A tryptophan on a loop is the landmark of this site: residue after residue along one helix of the starting binder leans against it. It belongs to an ankyrin repeat protein from Stenotrophomonas, and the binder is a 71-residue minibinder. Every structure and outcome here is a computed prediction, untested by experiment.

Target: MHNILIDPPRIAYLKIHHQELRTFHDRPKYWPSLRGALLTRDEARAMPLLDSWYLSSCAQETLWMAATLRLENVFAYVAKDHHPAMWGSLHLCMACLSGDEYAVGLLAPFTKGSGWDDPLVCAARSGNAALVQSILPHCDARAHGSQALVEACGVGSLEVVQHLLPHSSQIAAAARALPLAAARGEVGIVAEILASPLPDRQTACYRAWEYAVKYRQTACIEMLNEYAKVLPHTGLAALRPST

Starting binder: PLSYKDSIDLFFFFIDKMLEFFKNNVTDDDDYDPTYEKFAKKYLKVMALLRDGEITLEEAKELIKIFIKSS

In silico complex, binder last:
Amino acid sequence: MHNILIDPPRIAYLKIHHQELRTFHDRPKYWPSLRGALLTRDEARAMPLLDSWYLSSCAQETLWMAATLRLENVFAYVAKDHHPAMWGSLHLCMACLSGDEYAVGLLAPFTKGSGWDDPLVCAARSGNAALVQSILPHCDARAHGSQALVEACGVGSLEVVQHLLPHSSQIAAAARALPLAAARGEVGIVAEILASPLPDRQTACYRAWEYAVKYRQTACIEMLNEYAKVLPHTGLAALRPST
Amino acid sequence: PLSYKDSIDLFFFFIDKMLEFFKNNVTDDDDYDPTYEKFAKKYLKVMALLRDGEITLEEAKELIKIFIKSS
């Protein structure tokens, strides 16, 4: 039972699909029939197929297709017994990448709460700034150490960072987002974070500089060196021992 | 541009490869395995590249095979 309470959806996903692959010899026959009905948006043909115990072998695929193809009756029927977020935020993130506001609205209520599964984190990870802006008022940008801001830095979306940063933790911006952006060579993002309110700018700048050097991000190194010239004369020159 | 038909094809290709990996590499023990999250994150990056027209569908499928195999 180790870790079952820490991440139950991922544990249940792995066990269900592992056993389903081992025990459902008829998935190769059942799924093509259901998939065919879904792809043609034929709910009348799909609905009788959903009343099969084999549905568990492809329930998550069915839920995603139903959300994507606007098959509301199929989605509602399958969702009664099969949680749409059994695979975490994957379906939501895919809807975000597509800019599918309808599917996002349908999936988001099922994927709240944890860092990777947070709807705002998923929207940030997609790089879709319009979607981030639309859902941000309904979300907590500080949740999980401002993980949404961190993910925006990870995908390199300056526009998403600009939307999130004013609502994000200043501690997380300095300690998590800035070093990641520097490590990835995201010059515009580094500049944006440095222009925001930060606790302990000297430490934040030095940490970002260390990451930029480690990953050989020359543009970020040059920017951080120029930024250091406007800091108080308290010790940044002492923070650059290798140059 | 990304059609919904291509996104569906890529998604099921990824799911089939991921389940194939977990069938061969996952036991019934309770240890947390972060590999799912790594696969999902890489898949989403590949899907974004396909969406942006930077790769073809066939190239996207090849990248999926590579990152799952190299895990």

That tryptophan is the target's Trp116, and it meets Glu37, Ala40 and Lys41 on the binder's second helix. The binder's first helix lays Ile8, Phe11 and Phe12 across a largely hydrophobic surface that includes the target's Trp64 and Met65. Each candidate makes one or two swaps in the incumbent, the best design so far, and is compared with it.

## Candidate 1: Lys41 and Met47

The Lys41→Phe/Met47→Leu variant is predicted to lose affinity. In the incumbent's second helix, Lys41 lies against the target's Trp116, and Met47 against its Met94 and Leu97. Both replacements are less flexible and may fit less readily, but the variant has no reliable placement on the target, and either swap could be responsible.

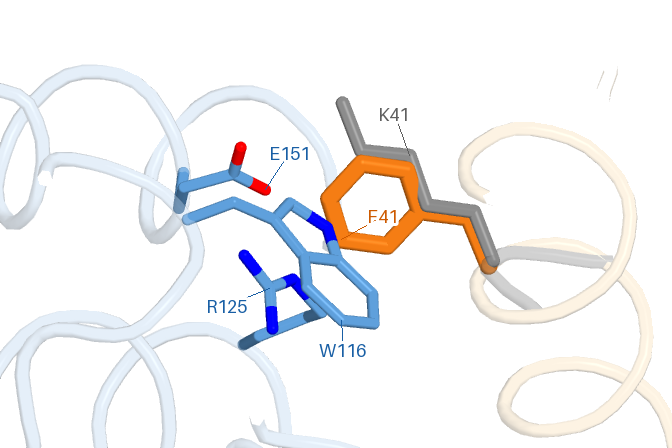
Lys41→Phe overlaid on the earlier pose near Trp116, Arg125 and Glu151, with the old side chain gray, the new one orange and target residues blue. The close-ups each come from a single predicted structure, whose polar contacts are dashed; the text follows the consensus of the predictions, so the two can differ.

## Candidate 2: Ala40

As a variant of the incumbent, Ala40→Lys is a far weaker predicted binder. The alanine's methyl group sits against the target's Trp116, and with lysine there no convincing pose emerges. A long, charged side chain may be hard to accommodate as this particular design sits on the target.

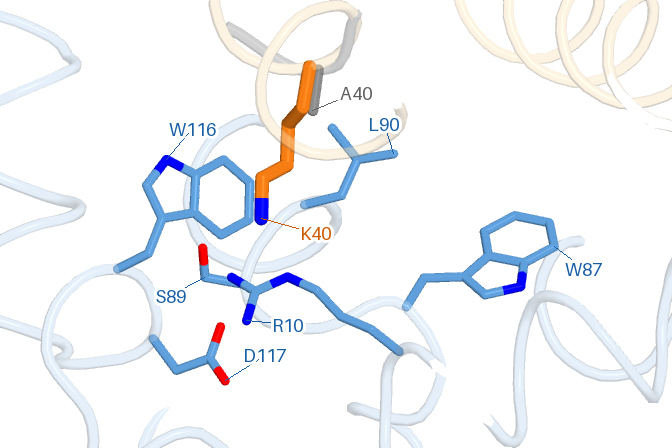
Ala40→Lys overlaid on the earlier pose, near the target's Trp87, Leu90 and Trp116.

## Candidate 3: Tyr36 and Tyr43

The Tyr36→Phe/Tyr43→Ile pair severely compromises predicted affinity. Both tyrosines belong to the second helix, with Tyr36 resting on the target's Tyr13 and Trp87, and Tyr43 on its Met94. One swap removes a hydroxyl and the other a whole ring. The resulting pose is too uncertain to show which loss matters.

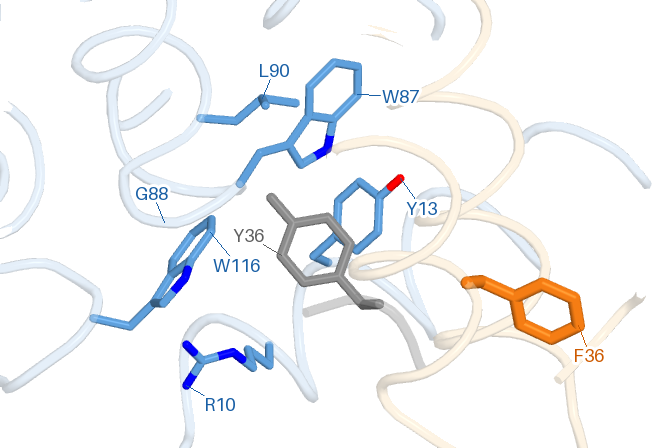
Tyr36→Phe overlaid on the earlier pose, near the target's Arg10, Tyr13 and Trp87.

## Candidate 4: Met18 and Val26

With Met18→Glu/Val26→Ala, modelled binding weakens sharply. Neither Met18, in the binder's first helix, nor Val26, in a loop, touches the target consistently, so contacts don't explain why the variant fails to settle into a pose. Giving up hydrophobic bulk might disturb the binder's own fold.

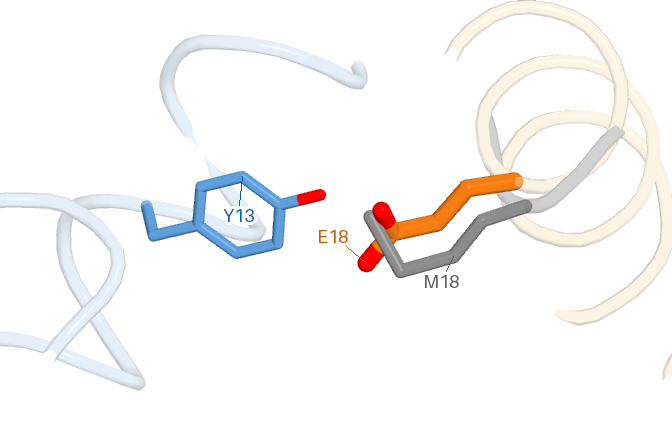
Met18→Glu overlaid on the earlier pose, near the target's Tyr13.

## Candidate 5: Phe12 and Glu37

Next is Phe12→Trp/Glu37→Leu, whose predicted binding is far weaker than the incumbent's. The binder's Phe12 nestles among the target's Trp31, Arg35 and Met65, while Glu37 both leans on Trp116 and hydrogen bonds to it. Tryptophan needs more room, and leucine cannot make that bond. Either could contribute, though there is no dependable pose to check.

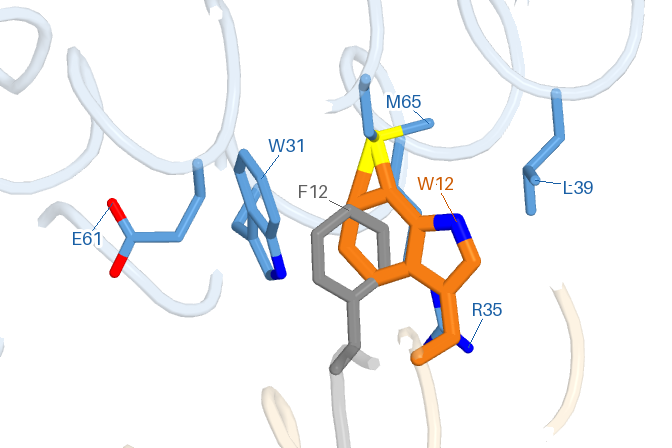
Phe12→Trp beside the target's Trp31, Arg35 and Met65.

## Candidate 6: Phe12 and Tyr36

The Phe12→Thr/Tyr36→Phe variant loses a great deal of predicted affinity, and its placement is unresolved. Threonine is probably too small and polar to replace a ring against the target's Trp31 and Met65, and it is less comfortable in a helix. But the binder also loses the Tyr36 hydroxyl again, so neither swap can be blamed alone.

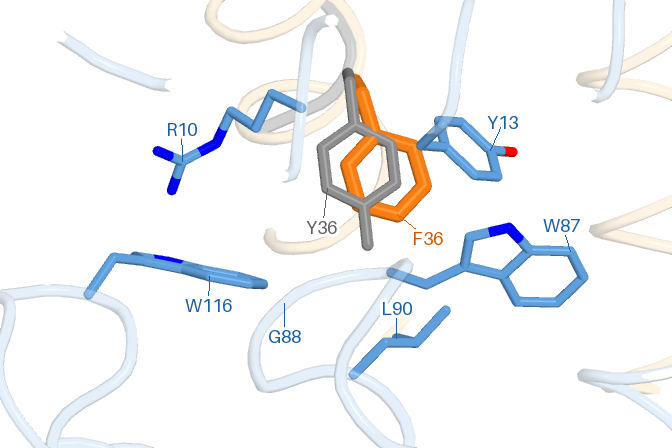
Tyr36→Phe overlaid on the earlier pose, with the target's Tyr13, Trp87 and Gly88.

## Candidate 7: Phe11

Compared with the incumbent, Phe11→Ile is expected to be a much weaker binder. From the first helix, Phe11 reaches the target's Trp64, Leu90 and Met94. Isoleucine is also hydrophobic, yet yields no trustworthy pose. Because this swap comes alone, it suggests that the position needs the reach and flat face of a ring.

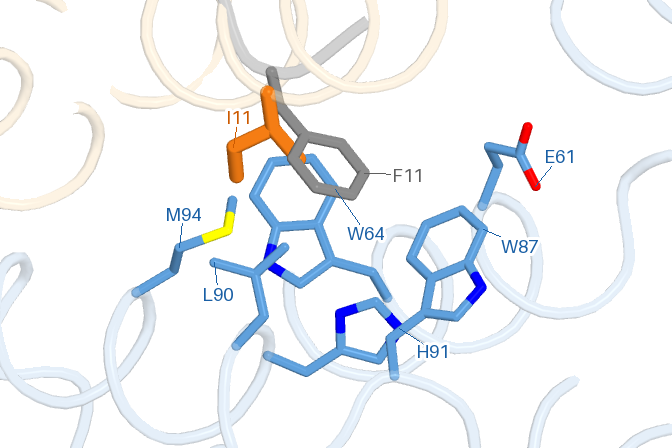
Phe11→Ile overlaid on the earlier pose, among the target's Trp64, Leu90 and Met94.

## Candidate 8: Glu37 and Ala40

The Glu37→Asn/Ala40→Ile pair badly compromises computed affinity. Both binder positions face the target's Trp116. Asparagine shortens the side chain that hydrogen bonds to it, while isoleucine adds branched bulk where a methyl group sat. Either may upset the fit, but the variant's position is too doubtful to say.

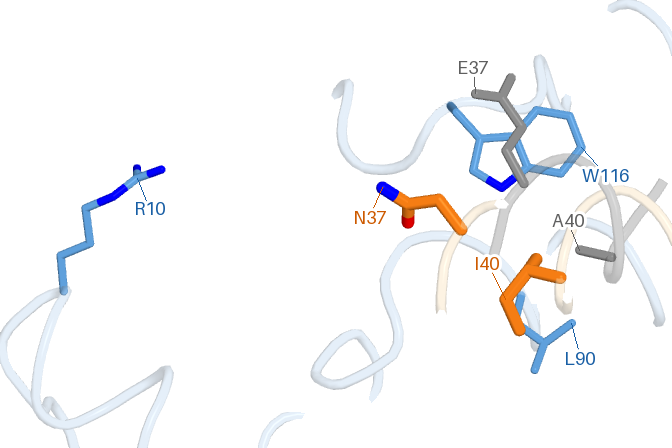
Glu37→Asn/Ala40→Ile near the target's Arg10, Leu90 and Trp116.

## Candidate 9: Ile15 and Lys42

With Ile15→Glu/Lys42→Gly, predicted binding weakens and no clear pose remains. The binder's Ile15 only grazes the target's Leu90, and Lys42 makes no lasting contact, so lost contacts explain little. A charge near a hydrophobic surface could be costly, as could a flexible glycine within the second helix.

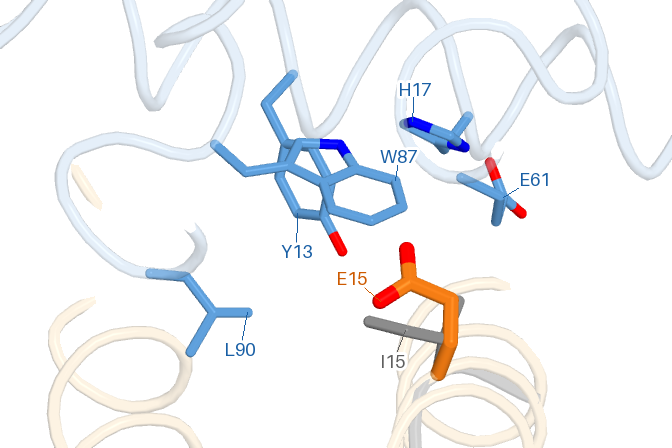
Ile15→Glu overlaid on the earlier pose, near the target's Glu61, Trp87 and Leu90.

## Candidate 10: Tyr4 and Leu19

For Tyr4→Pro/Leu19→Phe, predicted binding is stronger than the incumbent's. The binder's Tyr4 only brushes the target's Arg41 and Leu69, whereas Pro4 rests on Thr68, at the start of the first helix where proline is usually tolerated. Further along, Phe19 keeps the leucine's contact with the target's Leu21 and offers a broader face.

The binder shifts, and its Ile8 picks up the target's Met65. The credit can't be divided, and both swaps carry forward.

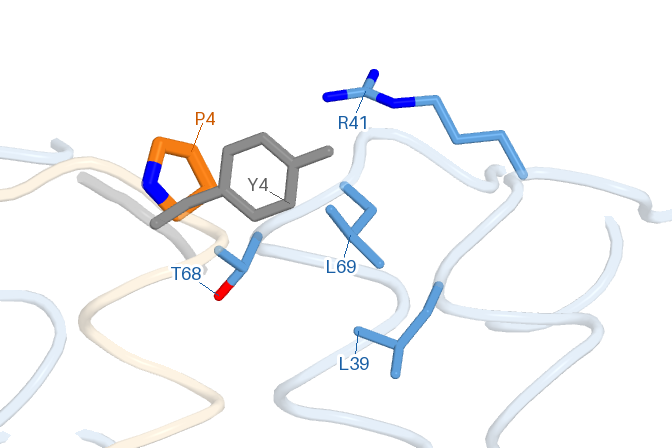
Tyr4→Pro near the target's Arg41, Thr68 and Leu69.

## Candidate 11: Ser7

The Ser7→Val variant gains predicted affinity. In the first helix, serine hardly reaches the target's Trp64 and Ser98, but valine sits against Trp64. A nonpolar side chain probably makes a better partner for that ring than a small hydroxyl does.

The pose moves again, bringing the binder's Tyr43 onto the target's Leu90 and taking Pro4 off Thr68. Val7 joins the incumbent.

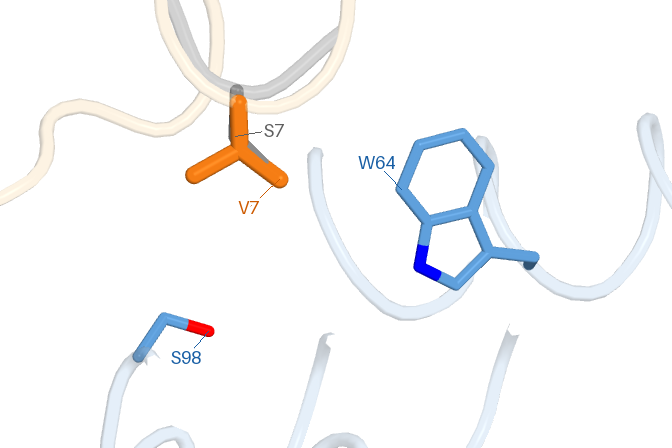
Ser7→Val beside the target's Trp64 and Ser98.

## Candidate 12: Lys5 and Met47

As a variant of the incumbent, Lys5→Glu/Met47→Phe is a stronger predicted binder. Lys5 merely skims the target's Leu39, while Glu5 forms a salt bridge with its Arg41. Phe47 covers the target's Met94 and Leu97 as methionine did, but with a rigid ring.

As the pose adjusts, the binder's Phe11 gains contact with Leu90, and Phe19 with His18. Charge pairing and firmer packing are both plausible causes, and both swaps are kept.

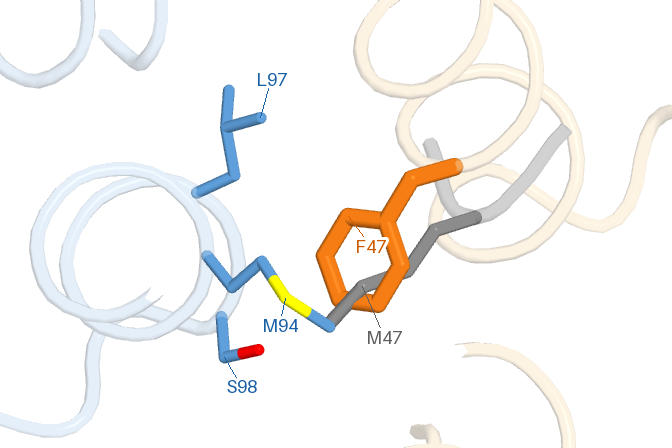
Met47→Phe beside the target's Met94, Leu97 and Ser98.

## Candidate 13: Ile8 and Ala40

The Ile8→Val/Ala40→Lys pair compromises predicted affinity. Val8 keeps the isoleucine's partners, the target's Leu39, Trp64, Met65 and Leu69, with one carbon fewer. Ala40 by now only grazes the target's Leu90, while Lys40 lies along it and forms a salt bridge with Asp118.

The binder shifts and gains other contacts, including a salt bridge from its Asp33 to the target's Lys15. These gains don't explain the decline. Looser packing at position 8 might, but neither swap is kept.

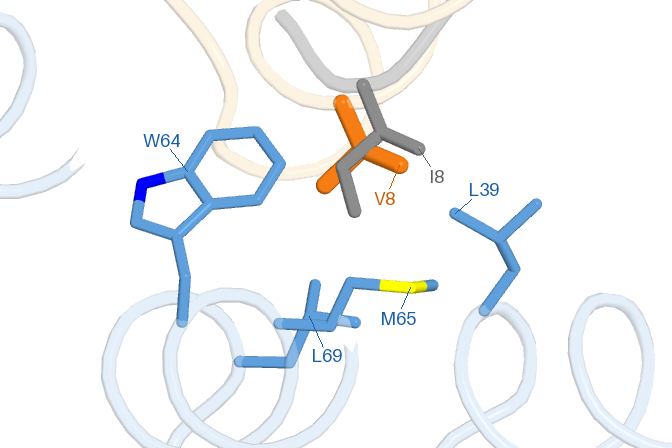
Ile8→Val among the target's Leu39, Trp64, Met65 and Leu69.

## Candidate 14: Asp29 and Phe47

With Asp29→Glu/Phe47→Trp, computed binding weakens greatly. In the second helix, Glu29 preserves the salt bridge to the target's Lys15 and also lies against that residue, and Trp47 still meets Met94 and Leu97. The binder's Glu37 gains a salt bridge with Arg10, but Phe11 loses Leu90. The larger ring may disturb nearby packing, although such modest contact changes hardly account for so large a drop.

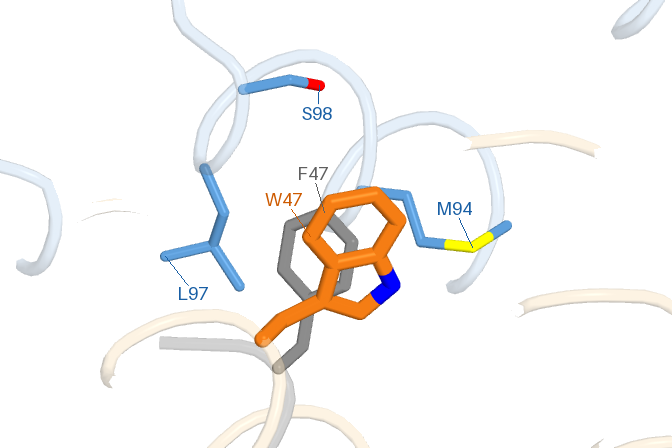
Phe47→Trp beside the target's Met94, Leu97 and Ser98.

## Candidate 15: Lys23 and Ala40

For Lys23→Asp/Ala40→Lys, predicted binding is about on par with the incumbent's. Lys23, in the first helix, scarcely meets the target's His18, whereas Asp23 forms a salt bridge with Arg22. Lys40 again lies on Leu90 and pairs with Asp118, adding a hydrogen bond to the Gly88 backbone.

However, the binder's Glu37 now sits close to the similarly charged Asp118, which may offset these gains. The incumbent stays. Lysine at position 40 can evidently be accommodated here, so its effect seems to depend on the pose and the accompanying swaps.

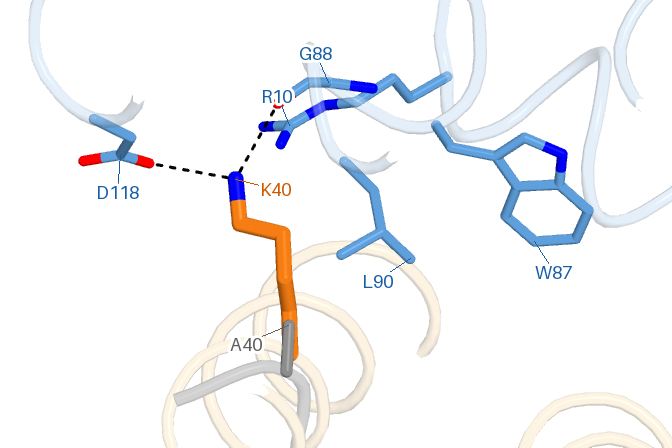
Ala40→Lys near the target's Gly88, Leu90 and Asp118.

## What this target wants

The best design is candidate 12, carrying Tyr4→Pro/Lys5→Glu/Ser7→Val/Leu19→Phe/Met47→Phe. It is predicted to bind far better than the start, with a confidently modelled interface.

Final binder: PLSPEDVIDLFFFFIDKMFEFFKNNVTDDDDYDPTYEKFAKKYLKVFALLRDGEITLEEAKELIKIFIKSS

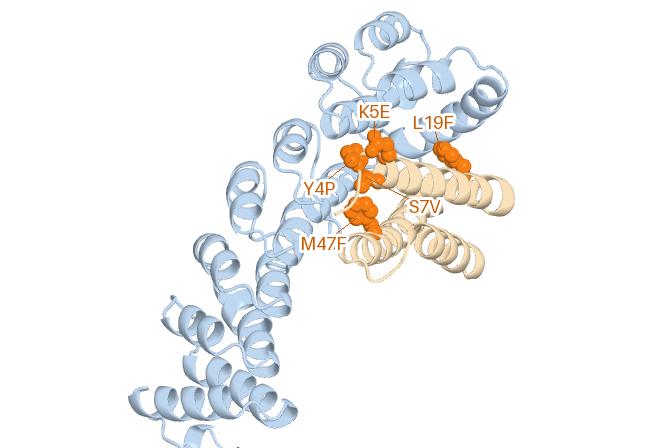
The whole final complex, with the target pale blue, the binder pale orange and side chains that differ from the start as orange spheres.

The predictions favor a continuous hydrophobic face on the binder's first helix. Val7 and Ile8 meet the target's Trp64, Phe11 spans Trp64, Trp87 and Met94, and Phe12 sits by Trp31 and Met65. Ile15, Met18 and Phe19 gather around the target's Trp87, with Phe19 also reaching His18 and Leu21. The firmest evidence, from single swaps, supports a ring at position 11 and valine over serine at 7.

On the second helix, they favor Tyr43, Leu44 and Phe47 over the target's Leu90, Met94 and Leu97, with Lys41 against Trp116. Hydrogen bonds run from the binder's Tyr36 and Arg51 to the backbones of Trp87 and Leu97, respectively. Acidic binder residues complement the target's positive charges, pairing Glu5 with Arg41, Asp29 with Lys15 and Asp33 with Arg10.

The predictions disfavor isoleucine at position 11. More tentatively, since these swaps came in pairs, they argue against shrinking Ile8, resizing Phe12, enlarging Phe47, removing the Tyr36 hydroxyl or placing glutamate at 15 or 18. Alanine remains the safer choice at position 40, where even a new salt bridge brings no net gain in predicted binding.